# Reading the interface of a minibinder for a DUF3224 protein

The starting design is a 74-residue minibinder that lays three helices and their neighboring loops against the strands of its target, a DUF3224 domain-containing protein from Gammaproteobacteria.

Target sequence: MTVKGTFDVDLSPQNDKNTPAGRMLIEKKYTGAMVGLGLGQMISKHTDNGVAVYFAIEEFVGCVDEKDGSFTLLHQGKMSAEEQSLEISILAGSGSGALTNICGNMRIIQQDGKHHYELDYQLSLLV

Starting design: ESRLLRFLRRRRARFESGKRRMSRRRFRRLVELLFEVLKSPEASEEEKQAADELLIALAMIPPEFVPDGQDEDQ

Here is the predicted structure of the unmutated complex.
């Protein structure tokens, strides 16, 4: 199933010292087909050669298509002047409540001054 | 309170608010600037932090790409 909505996001840098990677907290408020809150943590690394990588774990709590539950989203981003990519996937096995067997992926689309998402999901773990 | 620091912080706020239409050329130039700030011995620690924060925002919330000359300068 593919469902859509928007979110607001707040990124809060953390003051971790003497670590090889930066850290940031992610807070999202989802509306539309997903209604609820995302709370995440991200680690990041950049190099003097103009490449960076980002990983995040985000916990969603709320409902999807009026089904209550929670699940984990995994983010992997890459950045350089020539290339930008972001993959967001549902961690299979992380679902709870009516979302127990949720799996799938998310895309983020910036449009009309808003943060849009598309969630492609299934409520059964395929074997 | 440098002009560079204000620029970086204002840009990040725009990306977090969703106000972003940008050509790929302008995006590349911005990313190049951010990496130059991050490696510069003359940039302050606050400027490097602000550059890193903006780079993260660009990665986590990709801009809407438009053809050259159709950018909004806001």
């Amino acid at each position: 199933m593919t469902v859509k909505g928007t979110f607001d996001v707040d990124l809060s840098p953390q003051n971790d010292k003497n670590t090889p990677a930066g850290r940031m907290l992610i807070e999202k408020k989802y509306t539309g087909a997903m209604v609820g809150l995302g709370l995440g943590q991200m680690i990041s690394k950049h190099t003097d050669n103009g490449v960076a990588v980002y990983f995040a774990i985000e916990e969603f709590v709320g409902c999807v298509d009026e089904k209550d539950g929670s699940f984990t989203l995994l983010h992997q981003g890459k950045m350089s002047a020539e290339e930008q990519s972001l993959e967001i996937s549902i961690l299979a096995g992380s679902g709870s409540g009516a979302l127990t067997n949720i799996c799938g992926n998310m895309r983020i689309i910036q449009q009309d001054g808003k943060h849009h998402y598309e969630l492609d999901y299934q409520l059964s773990l395929l074997v | 309170e440098s002009r560079l620091l204000r620029f970086l912080r204002r840009r990040r706020a725009r990306f977090e608010s969703g106000k972003r239409r940008m050509s790929r050329r302008r995006f590349r130039r911005l990313v190049e600037l951010l990496f130059e700030v991050l490696k510069s011995p003359e940039a302050s620690e606050e400027e490097k932090q602000a550059a890193d924060e903006l780079l993260i925002a660009l990665a986590m919330i990709p801009p809407e790409f438009v053809p050259d000359g159709q950018d909004e300068d806001q």

Helix 1 meets target L11, helix 2 covers the target's G50 to A52 and M79 to A81 stretches, and helix 3 rests on target M24, M42 and Y54. The loops after helices 1 and 3 approach target Q110 and H115.

Each step makes one or two replacements in the binder, working from the best design so far and comparing against it. All structures and outcomes here are computed from models of the interface, not measured.

## Helix 3 and its surroundings

The first step is I56->A, at a helix 3 isoleucine lying against target M24, M42, S44 and Y54. True or false: this variant binds less tightly than the starting design.

False; it is predicted to bind more tightly, and A56 is carried forward. Alanine still touches target M24 and Y54, while binder A59 now reaches target M79 and binder M60 reaches target L86. A smaller side chain probably lets the helix settle more comfortably.

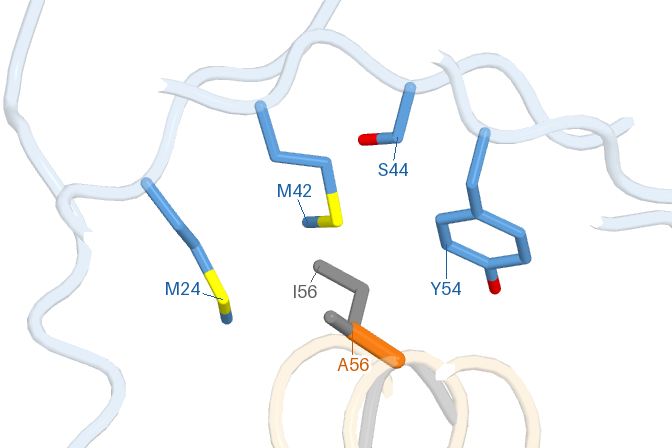
I56->A beside target M24, M42, S44 and Y54, with the old side chain gray, the new one orange and target residues blue. In every panel, a dashed line is a polar contact in that particular model; the text goes by what most predictions agree on, which may be fewer bonds.

Next come Q49->T and E64->H. Binder Q49 grazes target P13, while E64, in the loop after helix 3, touches target Q110 and hydrogen-bonds to the backbone of target D112. Does this variant hold on more tightly?

Seemingly not; its modelled grip stays similar, and neither replacement is kept. T49 makes no lasting contact, and H64 moves the hydrogen bond to the backbone of target Q110, perhaps an even trade.

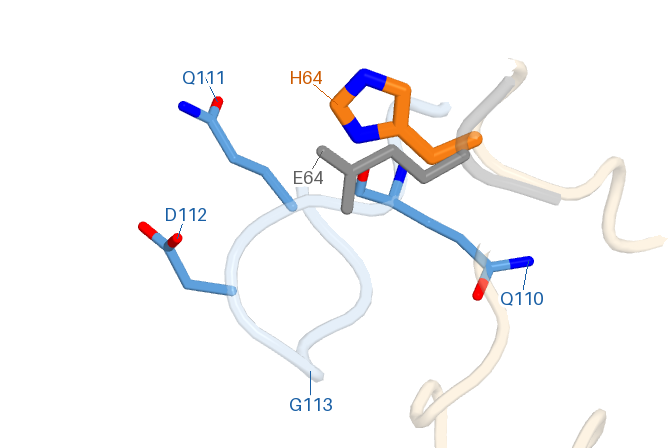
E64->H beside target Q110, Q111, D112 and G113.

P63->N replaces a loop proline that only brushes target Q110. Suppose you are deciding whether to order this variant: does it bind better or worse?

Neither; the prediction is about the same, so proline stays. Asparagine also makes only glancing contact, while binder P62 shifts from target Q84 to L86. Position 63 appears to contribute little directly.

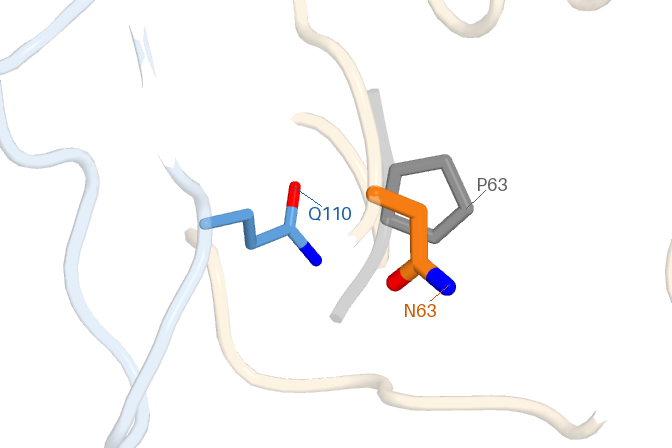
P63->N beside target Q110.

R26->Q removes a charge from helix 2, at a position with no sustained target contact. True or false: this makes the design a weaker binder.

False; computed binding hardly shifts, and R26 remains. Glutamine finds no steady partner either, which probably explains the indifference.

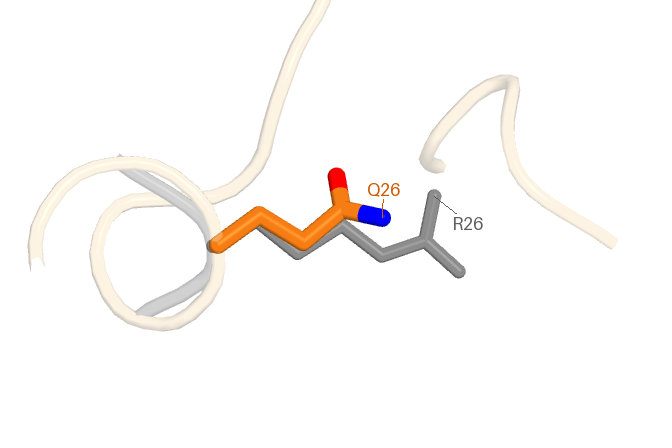
R26->Q, with no target residue near enough to be drawn.

E53->R reverses the charge of a helix 3 residue resting on target P13 and M24. Would you call that a gain or a loss for binding?

Seemingly neither; the prediction is a wash, and E53 stays. Arginine keeps target P13, gives up M24 and hydrogen-bonds to the backbone of target L11. The sign of the charge seems unimportant here.

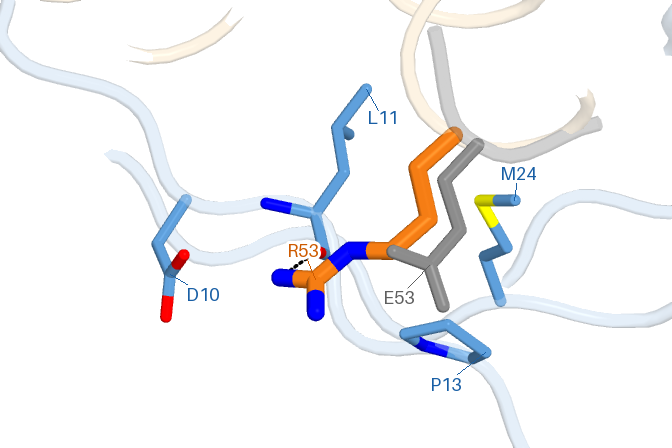
E53->R beside target D10, L11, P13 and M24.

## The faces of helices 2 and 3, and the trailing loop

F35->I changes a helix 2 phenylalanine whose ring lies across target G50, V51 and A52. True or false: this variant binds less tightly than the best design so far.

True, it is predicted to bind far less tightly and is dropped. Of that patch, isoleucine touches only G50. Glycine leaves a strand's surface open to a flat ring, which a shorter, branched side chain probably cannot imitate.

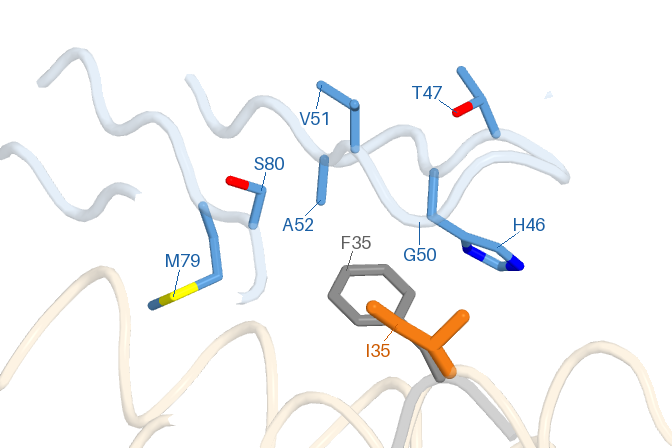
F35->I beside target H46, G50, V51 and A52.

M60->E puts a charge on helix 3, where methionine nestles among target M42, Y54, H75 and L86. Does this variant grip the target more tightly?

Seemingly not; its predicted hold is similar, and M60 stays. Glutamate retains target M42 and H75 and adds a hydrogen bond to that histidine, which may offset the lost hydrophobic contact.

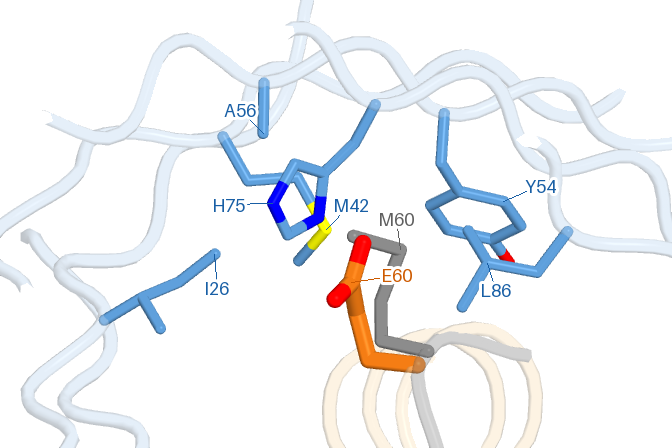
M60->E beside target I26, M42, Y54, H75 and L86.

I61->L and E64->I both alter the trailing loop. Binder I61 touches target V9 and H115, while E64 meets target Q110 and the D112 backbone. If you ordered this variant, should you expect better or worse binding?

Better; predicted binding improves, and both replacements join A56. L61 keeps the old partners and adds target F7, while I64 stays against target Q110 without the hydrogen bond. Leucine's shape may suit this hydrophobic spot, though the pairing prevents crediting either replacement alone.

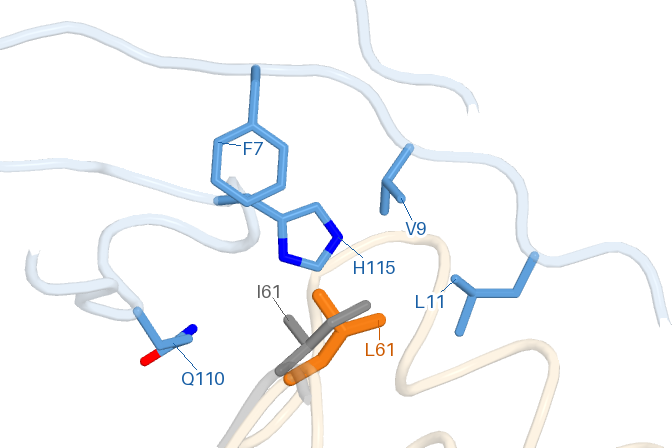
I61->L beside target F7, V9, L11, Q110 and H115.

D52->E lengthens a helix 3 residue that skims target H46, and I64->E restores glutamate where isoleucine leans on target Q110. True or false: the pair weakens binding.

False; modelled binding scarcely moves, and the pair is set aside. E52 now rests on target H46, while E64 makes only faint contact. Either both positions are tolerant or their effects cancel.

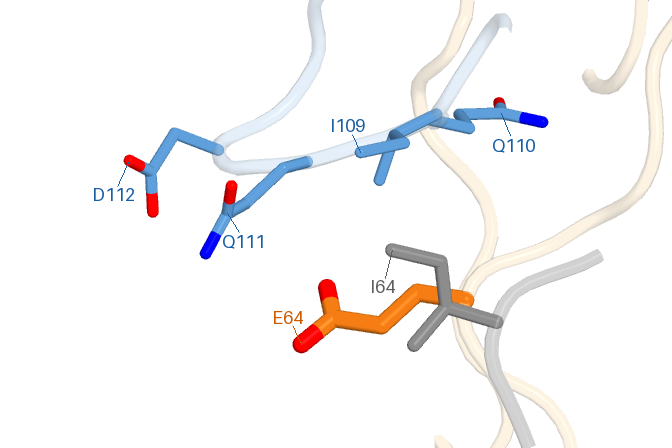
I64->E beside target I109, Q110, Q111 and D112.

L55->V and L58->Y arrive together on helix 3. Binder L55 presses on target M79, while L58 only grazes target M79 and Q84. Is this a gain or a loss, in your view?

Seemingly a large loss in predicted binding, so both leucines stay. V55 and Y58 each touch target M79, but binder E16 loses target L11 and H115, and binder V31 loses target S80. Redistributing bulk may shift how the binder sits, with neither replacement separately to blame.

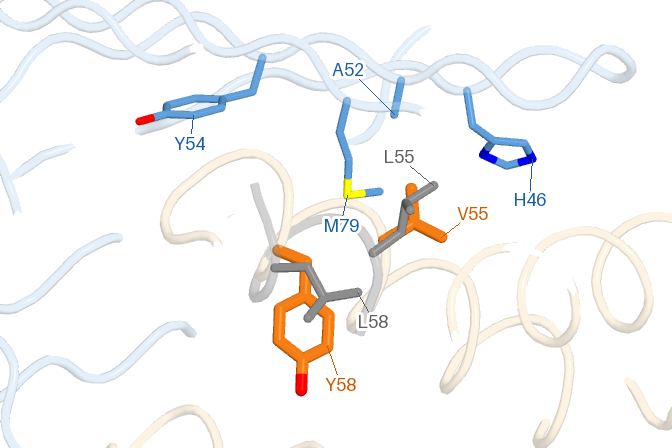
L55->V and L58->Y beside target H46, A52, Y54 and M79.

R28->M replaces a helix 2 arginine that lies against target A81. True or false: this variant binds less tightly than the best design so far.

True, its computed binding is weaker, and R28 remains. Methionine touches target A81 and E83, while binder V31 loses target A81. A positive charge may better suit this region, with its acidic target residues E82 and E83.

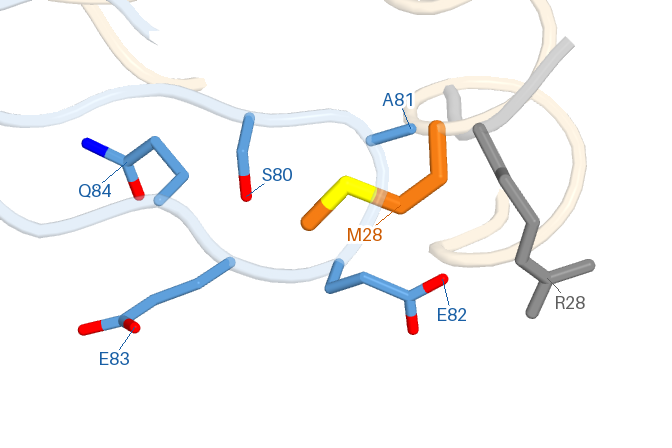
R28->M beside target S80, A81, E82, E83 and Q84.

F35->L tries leucine in place of the ring spanning target G50, V51 and A52. Does this variant hold on more tightly?

Seemingly not; its predicted grip loosens, and F35 stays. Like isoleucine, leucine keeps only target G50, suggesting that hydrophobicity alone cannot stand in for the ring's reach.

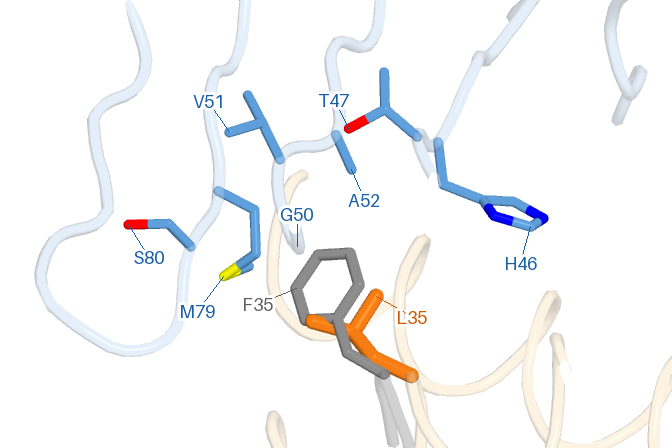
F35->L beside target H46, G50, V51 and A52.

## The loop after helix 1 and the helical faces

R20->A shortens a loop arginine that loosely skirts target I108 to Q110, K114 and H115. You are weighing an order for this variant: does it bind better or worse?

Better; modelled binding improves, and A20 is carried forward. The backbones of binder F15, K19 and A20 now hydrogen-bond to target Q110, and binder G18 bonds backbone to backbone with target K114. Removing the long side chain probably lets the loop's main chain move closer.

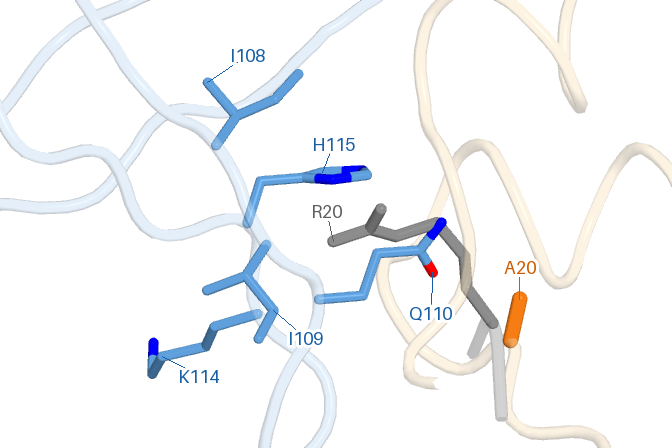
R20->A beside target I108, I109, Q110, K114 and H115.

R12->M and F27->Y come as a pair. R12, on helix 1, hydrogen-bonds to the backbone of target L11, and F27, on helix 2, rests on target M79 and Q84. True or false: the pair makes a weaker binder.

True, it is predicted to be much weaker and is discarded. M12 touches target L11 but loses the hydrogen bond, while Y27 bonds to the backbones of target S80 and E83. Binder G18 also loses its bond to target K114. Disruption around helix 1 may outweigh the new bonds, though either replacement could be responsible.

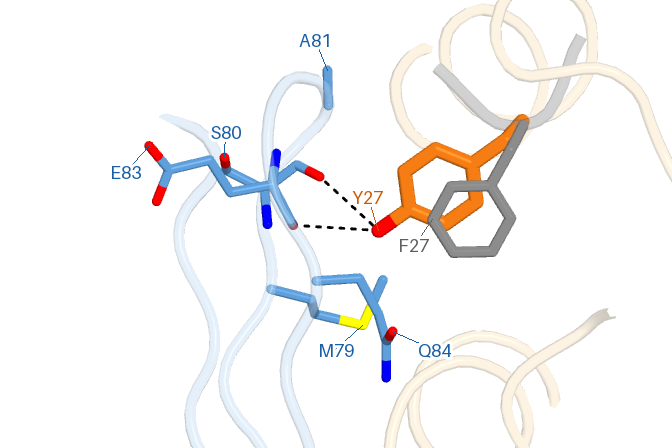
F27->Y beside target M79, S80, A81, E83 and Q84.

D52->E returns, now with A59->F. On helix 3, D52 lightly touches target H46 and A59 sits against target Y54. Would you judge this a gain or a loss?

Seemingly a loss, as computed, and neither is kept. E52 makes little contact. F59 reaches target M42, Y54 and G77 to M79, yet binder F15, G18 and K19 lose backbone hydrogen bonds. The ring may prop the binder away from the target, although it is never tested alone.

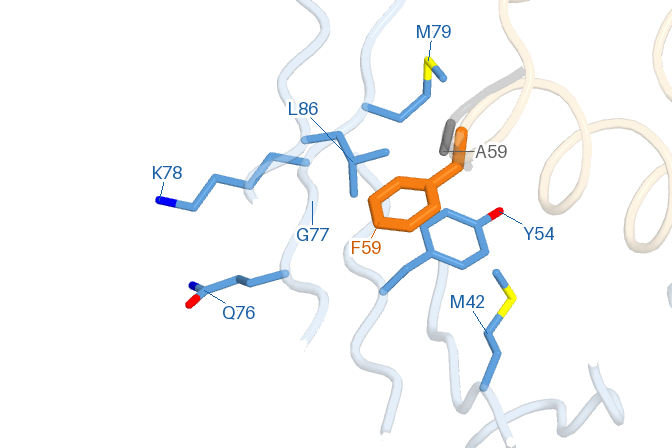
A59->F beside target M42, Y54, G77, K78 and M79.

E53->I places a hydrophobic side chain where glutamate meets target P13 and M24. True or false: this variant binds less tightly than the best design so far.

False; predicted binding is roughly equal, and E53 stays. Isoleucine touches the same partners. With acidic, basic and hydrophobic residues faring alike, this position looks permissive.

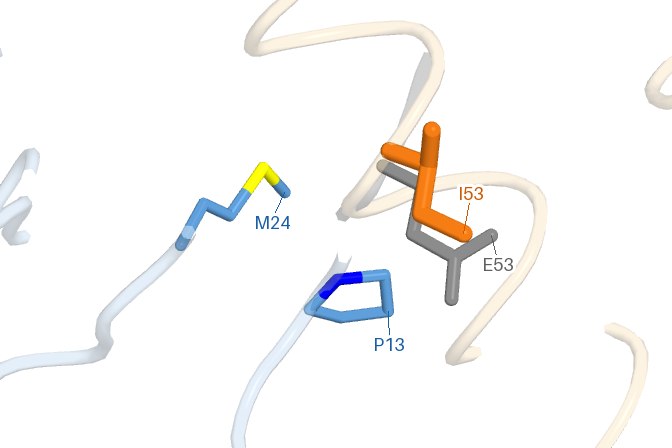
E53->I beside target P13 and M24.

A20->L enlarges the loop residue whose backbone bonds to target Q110. Does this variant take a firmer hold?

Seemingly not; its modelled grip loosens, so alanine remains. Leucine merely brushes target Q110, and backbone hydrogen bonds from binder positions 15, 18 and 20 disappear. Like arginine, it is probably too bulky for a close approach.

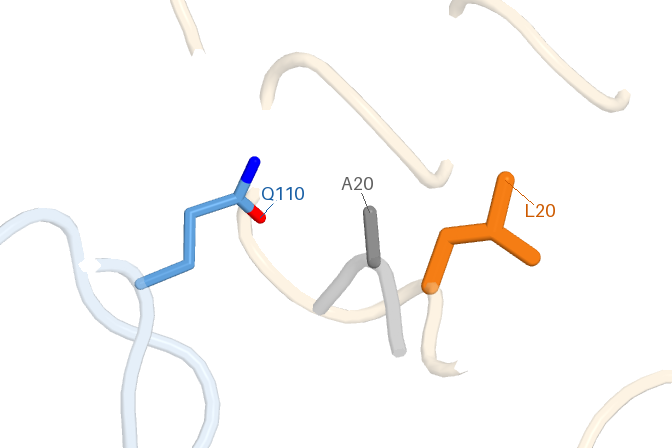
A20->L beside target Q110.

L55->K introduces a charge where leucine contacts target M79. Before placing an order, would you expect better or worse binding?

Worse; predicted binding drops, and L55 stays. Lysine leaves target M79 for A52 and H46, hydrogen-bonding to the histidine, while binder F35 loses target A52. The new bond apparently cannot repay the disturbed hydrophobic packing.

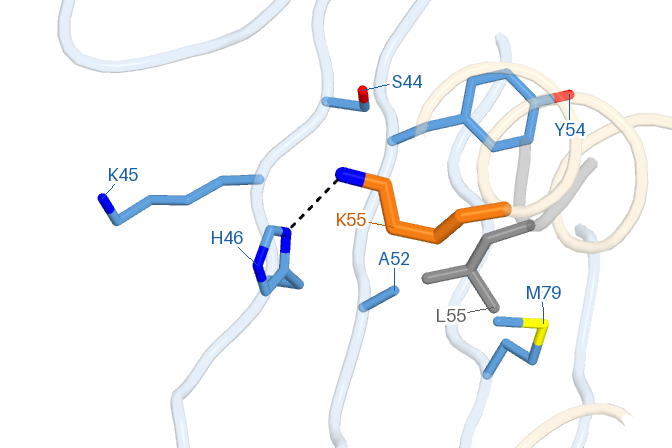
L55->K beside target H46, A52, Y54 and M79.

F35->Y adds a hydroxyl to the ring covering target G50, V51 and A52. True or false: this weakens the binder.

True, it is predicted to become weaker, and F35 is retained. Tyrosine touches target H46, G50 and V51 and hydrogen-bonds to the V51 backbone, but loses target A52. Binder L55 also slips off target M79. Accommodating the hydroxyl may pull the ring out of position.

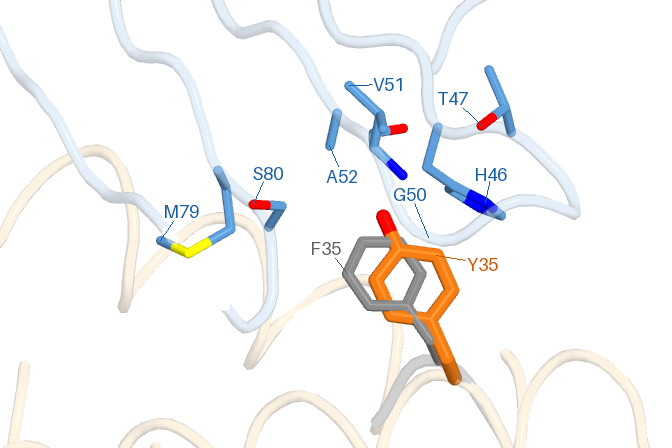
F35->Y beside target H46, G50, V51 and A52.

## The whole interface

The best design overall carries R20->A, I56->A, I61->L and E64->I. Its predicted binding is far better than the starting design's, and its interface is modelled with confidence.

Final design: ESRLLRFLRRRRARFESGKARMSRRRFRRLVELLFEVLKSPEASEEEKQAADELLAALAMLPPIFVPDGQDEDQ

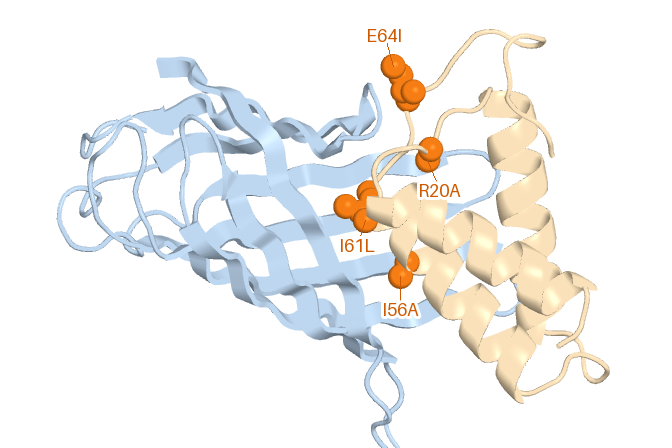
The whole final complex, with the target pale blue, the binder pale orange and side chains that differ from the start as orange spheres.

The predictions favor phenylalanine at binder position 35, lying across target G50 to A52. Isoleucine, leucine and tyrosine all lose target A52 and all fare worse. Nearby, leucine is preferred over lysine at binder position 55, against target M79, and arginine over methionine at 28, beside the target's acidic residues.

They also favor small side chains where the binder comes close: alanine at 56, facing target M24 and Y54, and alanine at 20, where the loop's backbone bonds to target Q110 and K114. Binder L61 and I64 help as a pair, with the leucine reaching target F7. Binder positions 26, 53 and 63 tolerate the alternatives tried, and 60 accepts glutamate beside target H75.

The models argue against bulk at binder position 20 and against three pairings: V55 with Y58, M12 with Y27, and E52 with F59. Each pairing adds local contacts while giving up backbone hydrogen bonds around helix 1 and its loop. The favored design keeps those bonds and the packing of helices 2 and 3 in place together.